Interviewer: The target is a PepSY domain-containing protein from Algoriphagus.

Target sequence: MKTSIKLFTLILFTFLMACSSTDAEDPLDVFREIAYNSLTATEKSSLIGDWKEAEVGSWVDGYYLVSFATKDDSTLGPIRVVVDPVRGVVIEKLPRF

Starting nanobody: EVQLAESGGGLVEPGGSLRLSCAASGRTDSIIAMGWGRQAPGKQRELVATILGGGATYYVDSVKGRFTISRDNAKNTVYLQMNSLKPEDTAVYYCNAVLSLSGLGLSVSWGQGTQVTVSS

Computed backbone of the complex, before any changes:
Amino acid sequence: MKTSIKLFTLILFTFLMACSSTDAEDPLDVFREIAYNSLTATEKSSLIGDWKEAEVGSWVDGYYLVSFATKDDSTLGPIRVVVDPVRGVVIEKLPRF
Amino acid sequence: EVQLAESGGGLVEPGGSLRLSCAASGRTDSIIAMGWGRQAPGKQRELVATILGGGATYYVDSVKGRFTISRDNAKNTVYLQMNSLKPEDTAVYYCNAVLSLSGLGLSVSWGQGTQVTVSS
């Protein structure tokens, strides 16, 4: 959501939409935590923001991809971890660029 | 779409126990995880416990050793056994379910909540 900061006087583009969505923790955090706990200390120190901000998306074979933004994204891309949501395990950490 | 119905809340003295139940109905074959969150007065809702489809369990640190999540797959019901209750456990407890829906990805459903009050 990039919008829209501009102002409340002006045009409120879109922040109207997700107000209060932070009232509850996200149940997808279990998958973010599984992925986070697989990272090395160096990888953890490179993250931008808290691990609860990682994106969770579909992967092949019923797995899910957890993506962490890092200070090095412009050169190495994000850290990406494939999780099996049924067993609660990391399948692999994808190579960085 | 999944509906979640919580029960088992109540008033209990410190050190006591309660068992919460959450029955899921609807498209329950899409559920990949179930769990509990809680919201104390004046606070944001926090996650408490999660059980995955394969049986692995996860807990917030403040309840480890005191709370146990379990599941009865035949009834699509999860339970939260709460032992050694403390006044700081007072909250509305909400069941949740994580669904993996073809074409829609992951979605989350929450129940309506059940009150747990721990007081002398």

Designer: Every structure and binding effect here is a computer prediction, not a measurement.

Interviewer: Numbering each chain sequentially, take L52D in the nanobody's CDR2, where leucine rests against the target's F31.

Designer: It ranks far worse, and the model cannot place it reliably. A charged carboxylate is probably a poor partner for an aromatic face.

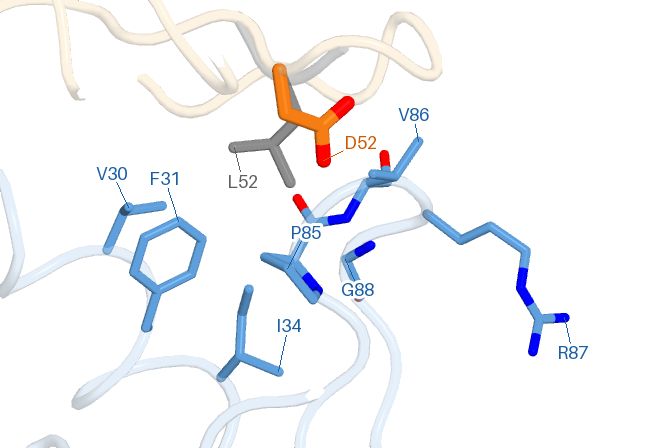
L52D overlaid on the earlier pose near target F31 and V86, with the old side chain gray, the new one orange and target residues blue. Dashes in these pictures mark polar contacts in a single prediction; only those that persist from model to model count as bonds in the text.

Interviewer: What about L106V in CDR3? That leucine contacts target L28 and Y64.

Designer: The modelled interface improves, making this the current lead. Valine keeps both partners, and the nanobody's framework Q44 gains contact with target D23. A shorter hydrophobic side chain may let the loop sit more comfortably.

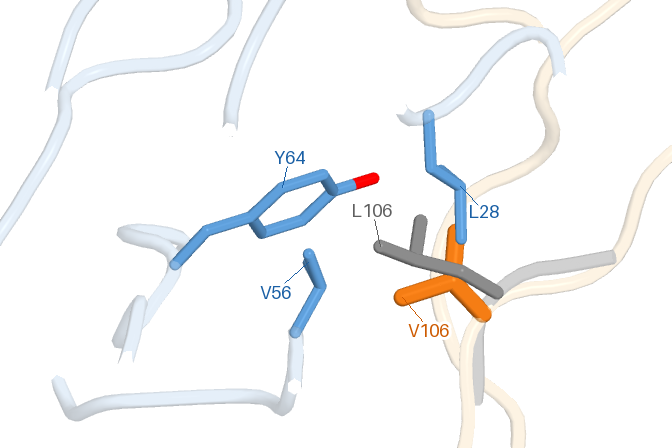
L106V beside target L28, V56 and Y64.

Interviewer: In CDR1, A33 only grazes target F31. How does A33W fare?

Designer: It is expected to be a much weaker binder. Tryptophan reaches target V30 and F31, and the nanobody's I32 meets target Y64, but its L52 loses F31. The large ring seems to displace a useful contact.

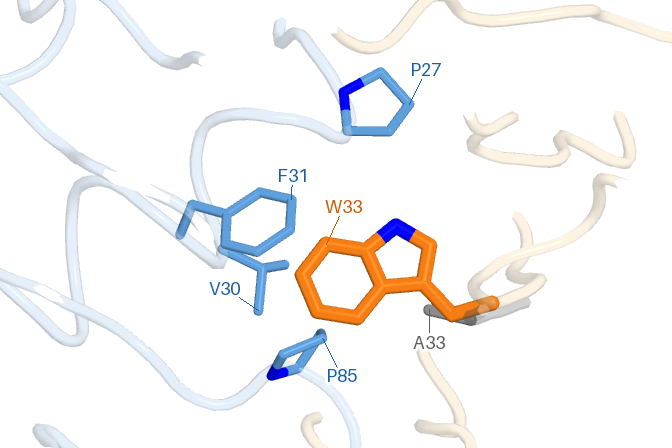
A33W among target P27, V30, F31 and P85.

Interviewer: Next door, I32 lies against target P85 and V86 in the current lead. And I32L?

Designer: Far less likely to bind, by the model, with no dependable placement. The residues are isomers, so shape probably matters: leucine branches one carbon farther from the backbone.

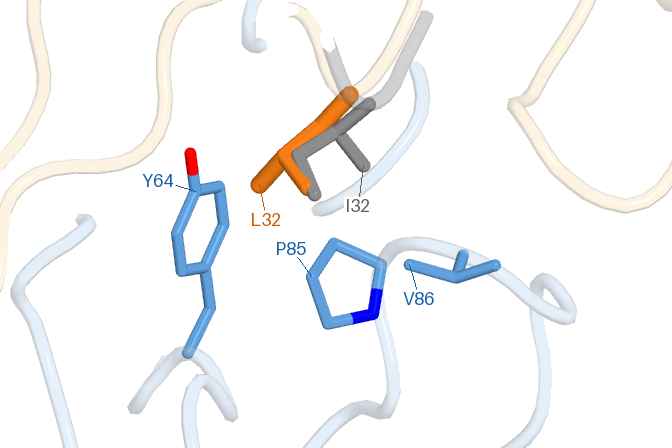
I32L near target Y64, P85 and V86.

Interviewer: V98 in CDR3 touches target L28. What does V98Y do?

Designer: It ranks far worse, and its position on the target is uncertain. A long, rigid ring may not fit against the target's helix here.

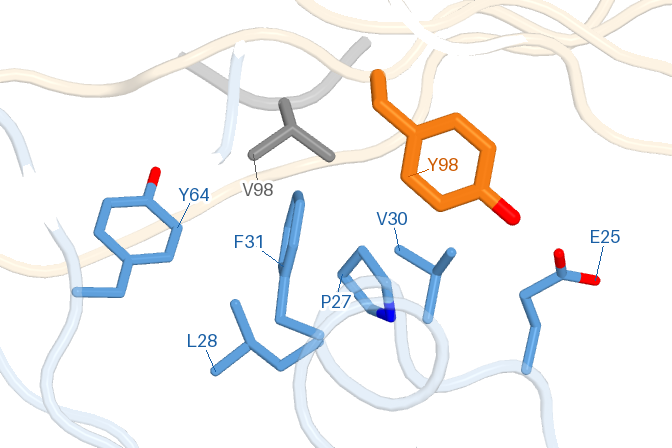
V98Y facing target P27, L28, F31 and Y64.

Interviewer: Consider Y58F/N96E. In CDR2, Y58 leans on target V30 and I34, while N96 in CDR3 meets target P27.

Designer: The pair is predicted to bind much more weakly, and no convincing complex emerges. Glutamate could be repelled by the target's acidic E25 and D26, but this variant cannot separate the two swaps.

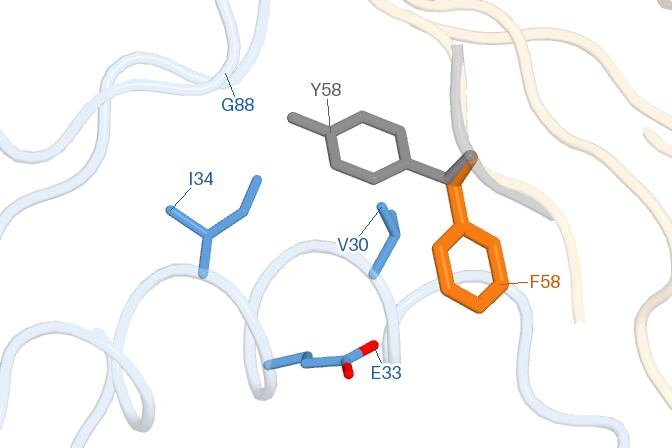
The Y58F swap of the pair, overlaid on the earlier pose near target V30, I34 and G88.

Interviewer: And Y58F alone, changing only that ring against target V30 and I34?

Designer: It ranks worse, though less severely, suggesting that N96E added to the pair's loss. Phenylalanine keeps both contacts, and the nanobody's I32 picks up target Y64. The missing hydroxyl may matter: it could explain the starting design's hydrogen bond to the backbone of target G88, although that bond is not evident in the current lead.

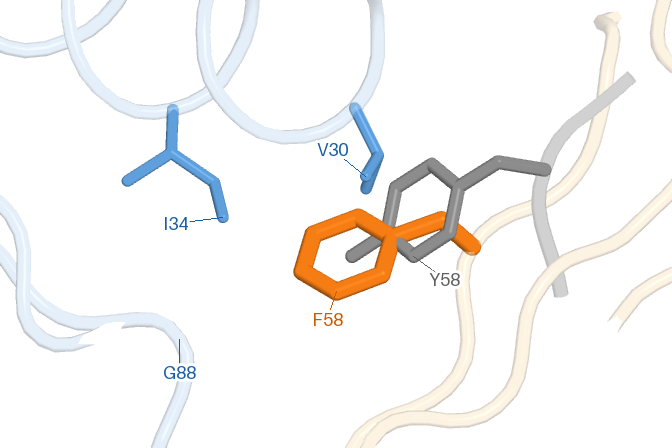
Y58F beside target V30, I34 and G88.

Interviewer: Suppose L52W replaces the leucine on target F31.

Designer: That is much less likely to bind, by the model, which finds no trustworthy arrangement. Hydrophobicity alone appears insufficient, and tryptophan may be too bulky.

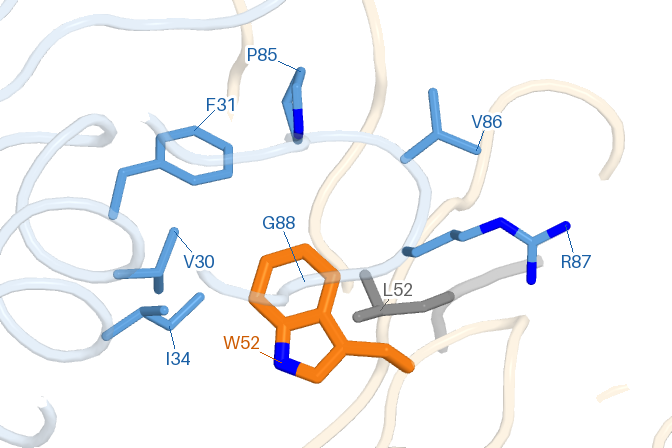
L52W near target F31, I34 and V86.

Interviewer: How about V98L, at the valine touching target L28?

Designer: The modelled interface deteriorates sharply. Leucine keeps target L28 and adds F31, and the nanobody's I32 gains target Y64, but its N96 loses target P27. Leucine's shape may shift the surrounding packing, outweighing the added contacts.

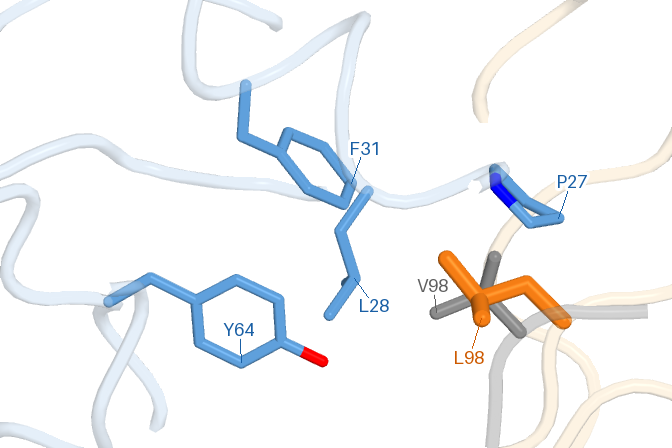
V98L among target P27, L28, F31 and Y64.

Interviewer: L52N/Y58R changes both the leucine on target F31 and the tyrosine on target V30 and I34. What happens?

Designer: It ranks far worse, without a reliable pose. Polar and charged groups probably suit this hydrophobic patch poorly, though neither swap can be singled out.

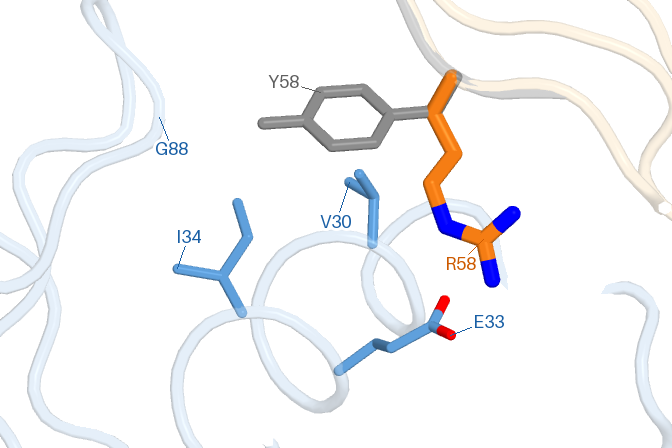
The Y58R swap of the pair, overlaid on the earlier pose near target V30, E33 and I34.

Interviewer: S102 in CDR3 has no lasting contact with the target. What comes of S102G?

Designer: A much weaker binder is expected. Glycine makes no stable contact either. Elsewhere, the nanobody's Q44 loses target D23 and its I32 gains target Y64. These shifts hardly explain so large a drop, but glycine might loosen the loop.

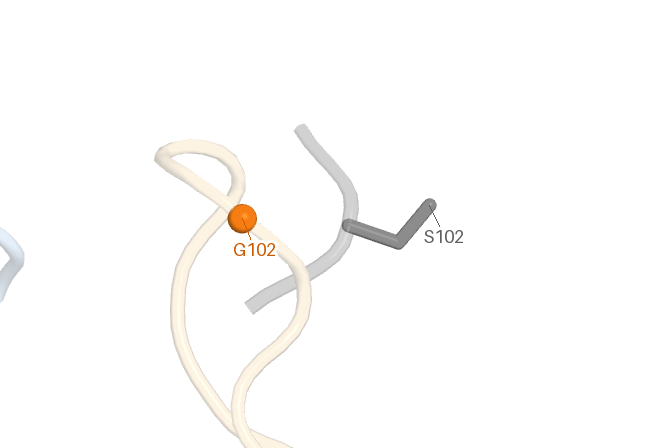
S102G with the old binder overlaid on the new pose and no target residue close enough to draw.

Interviewer: And L52V, at the contact with target F31?

Designer: It ranks far worse, and the model cannot settle on a binding mode. Valine may be too short to reach the ring. With aspartate and tryptophan also faring badly, this site seems to need leucine's size as well as its hydrophobicity.

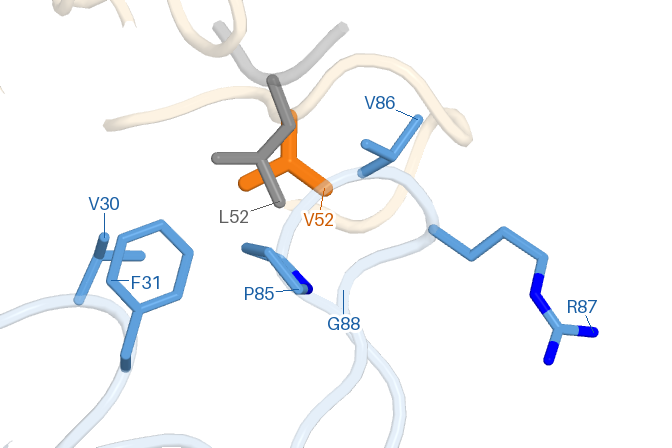
L52V near target V30, F31 and V86.

Interviewer: What does V98I make of the valine's place against target L28?

Designer: The modelled interface improves greatly, and this variant, carrying L106V too, becomes the current lead. Isoleucine contacts target P27, L28 and F31. Leucine also reached F31, so reach cannot be the whole story. Isoleucine probably succeeds by adding a carbon while keeping valine's branch next to the backbone, which leucine and tyrosine lack.

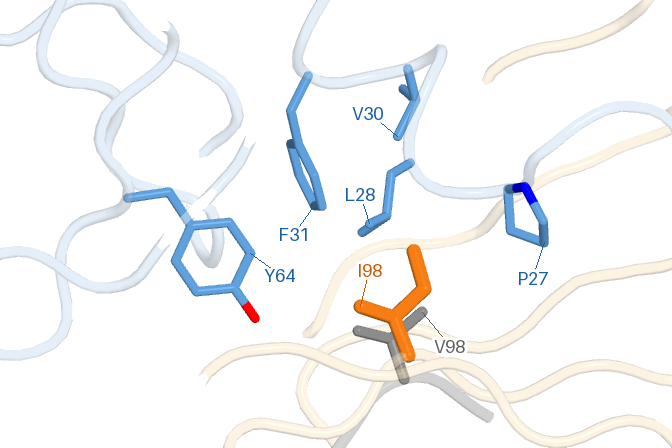
V98I among target P27, L28, F31 and Y64.

Interviewer: Its neighbor L99 just brushes target Y64. How does L99V compare?

Designer: It ranks about the same, so the current lead stands. Valine has no persistent target contact, suggesting that leucine's light touch contributes little.

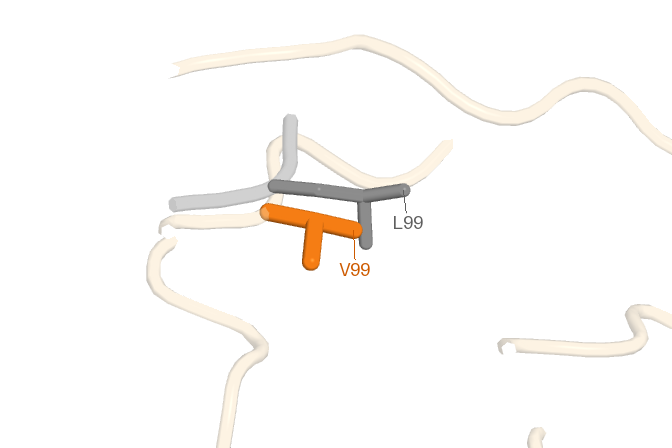
L99V, with no target residue close enough to draw.

Interviewer: Take L52E/N96V, replacing the residues on target F31 and P27, respectively.

Designer: By the model, binding is far less likely, and no credible pose appears. Glutamate may repeat aspartate's mismatch with F31, but the effect of N96V alone is unknown.

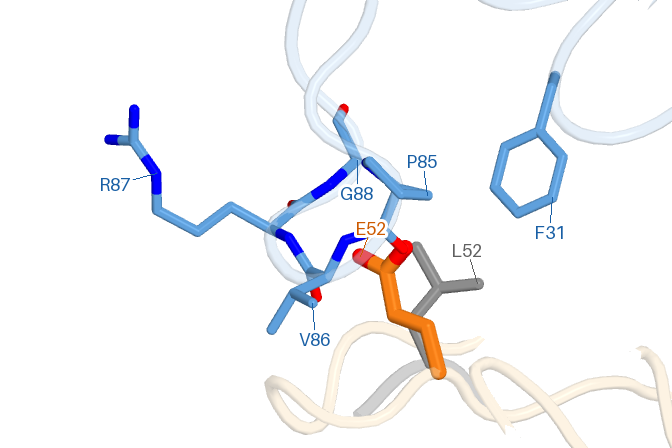
The L52E swap of the pair, overlaid on the earlier pose near target F31, P85 and V86.

Interviewer: What about I32V/A56V? I32 now contacts target Y64 and P85, and A56 in CDR2 skims target R87.

Designer: This is expected to be a stronger binder and becomes the current lead. The nanobody's V32 lightly touches target Y64, P85 and V86, its V56 still skims target R87, and its I98 gains target Y64. V32 keeps the branching that I32L lost and may leave I98 more room, but either swap could be responsible.

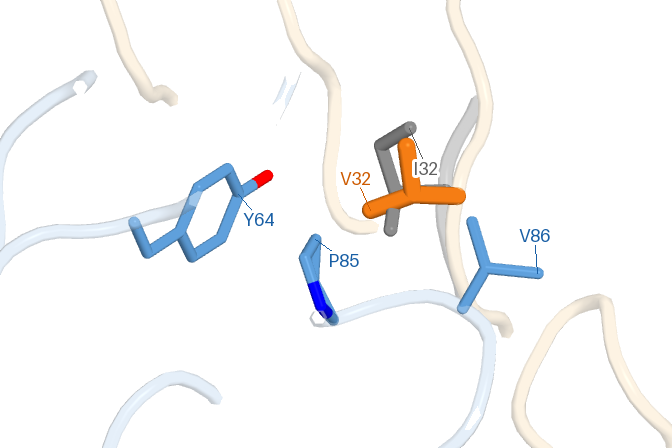
The I32V swap of the pair beside target Y64, P85 and V86.

Interviewer: Which design comes out best overall?

Designer: That one, carrying I32V/A56V/V98I/L106V. It ranks far better than the start, and its interface is predicted with confidence.

Final sequence: EVQLAESGGGLVEPGGSLRLSCAASGRTDSIVAMGWGRQAPGKQRELVATILGGGVTYYVDSVKGRFTISRDNAKNTVYLQMNSLKPEDTAVYYCNAILSLSGLGVSVSWGQGTQVTVSS

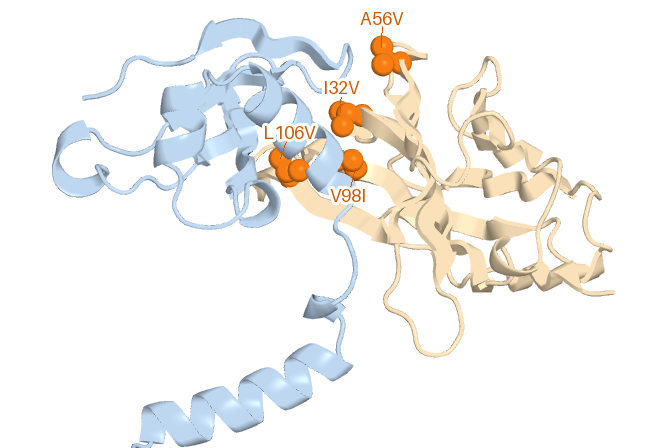
The final complex, with the target pale blue, the nanobody pale orange and side chains that differ from the start as orange spheres.

Interviewer: So what does this target want from a binder?

Designer: The predictions favor closely fitted hydrophobic side chains around the target's P27, L28, V30, F31 and Y64. On the nanobody, that means isoleucine at 98, spanning P27, L28, F31 and Y64; leucine at 52, against F31 and V86; valine at 106, against L28 and Y64; and tyrosine at 58, over V30. Position 32 seems to suit valine or isoleucine, while 99 tolerates leucine or valine.

The nanobody's N96, V108 and W110 also surround target P27. Hydrogen bonds link the backbones of its R45 and L47 to target E25, its G54 to target V86, and its S100 to target Y64, though no swap tests these bonds.

The predictions argue against large rings at nanobody positions 33, 52 and 98, charge or a shorter side chain at 52, leucine at 32 or 98, and glycine at 102. They favor matching each side chain's shape to its site over simply adding contacts.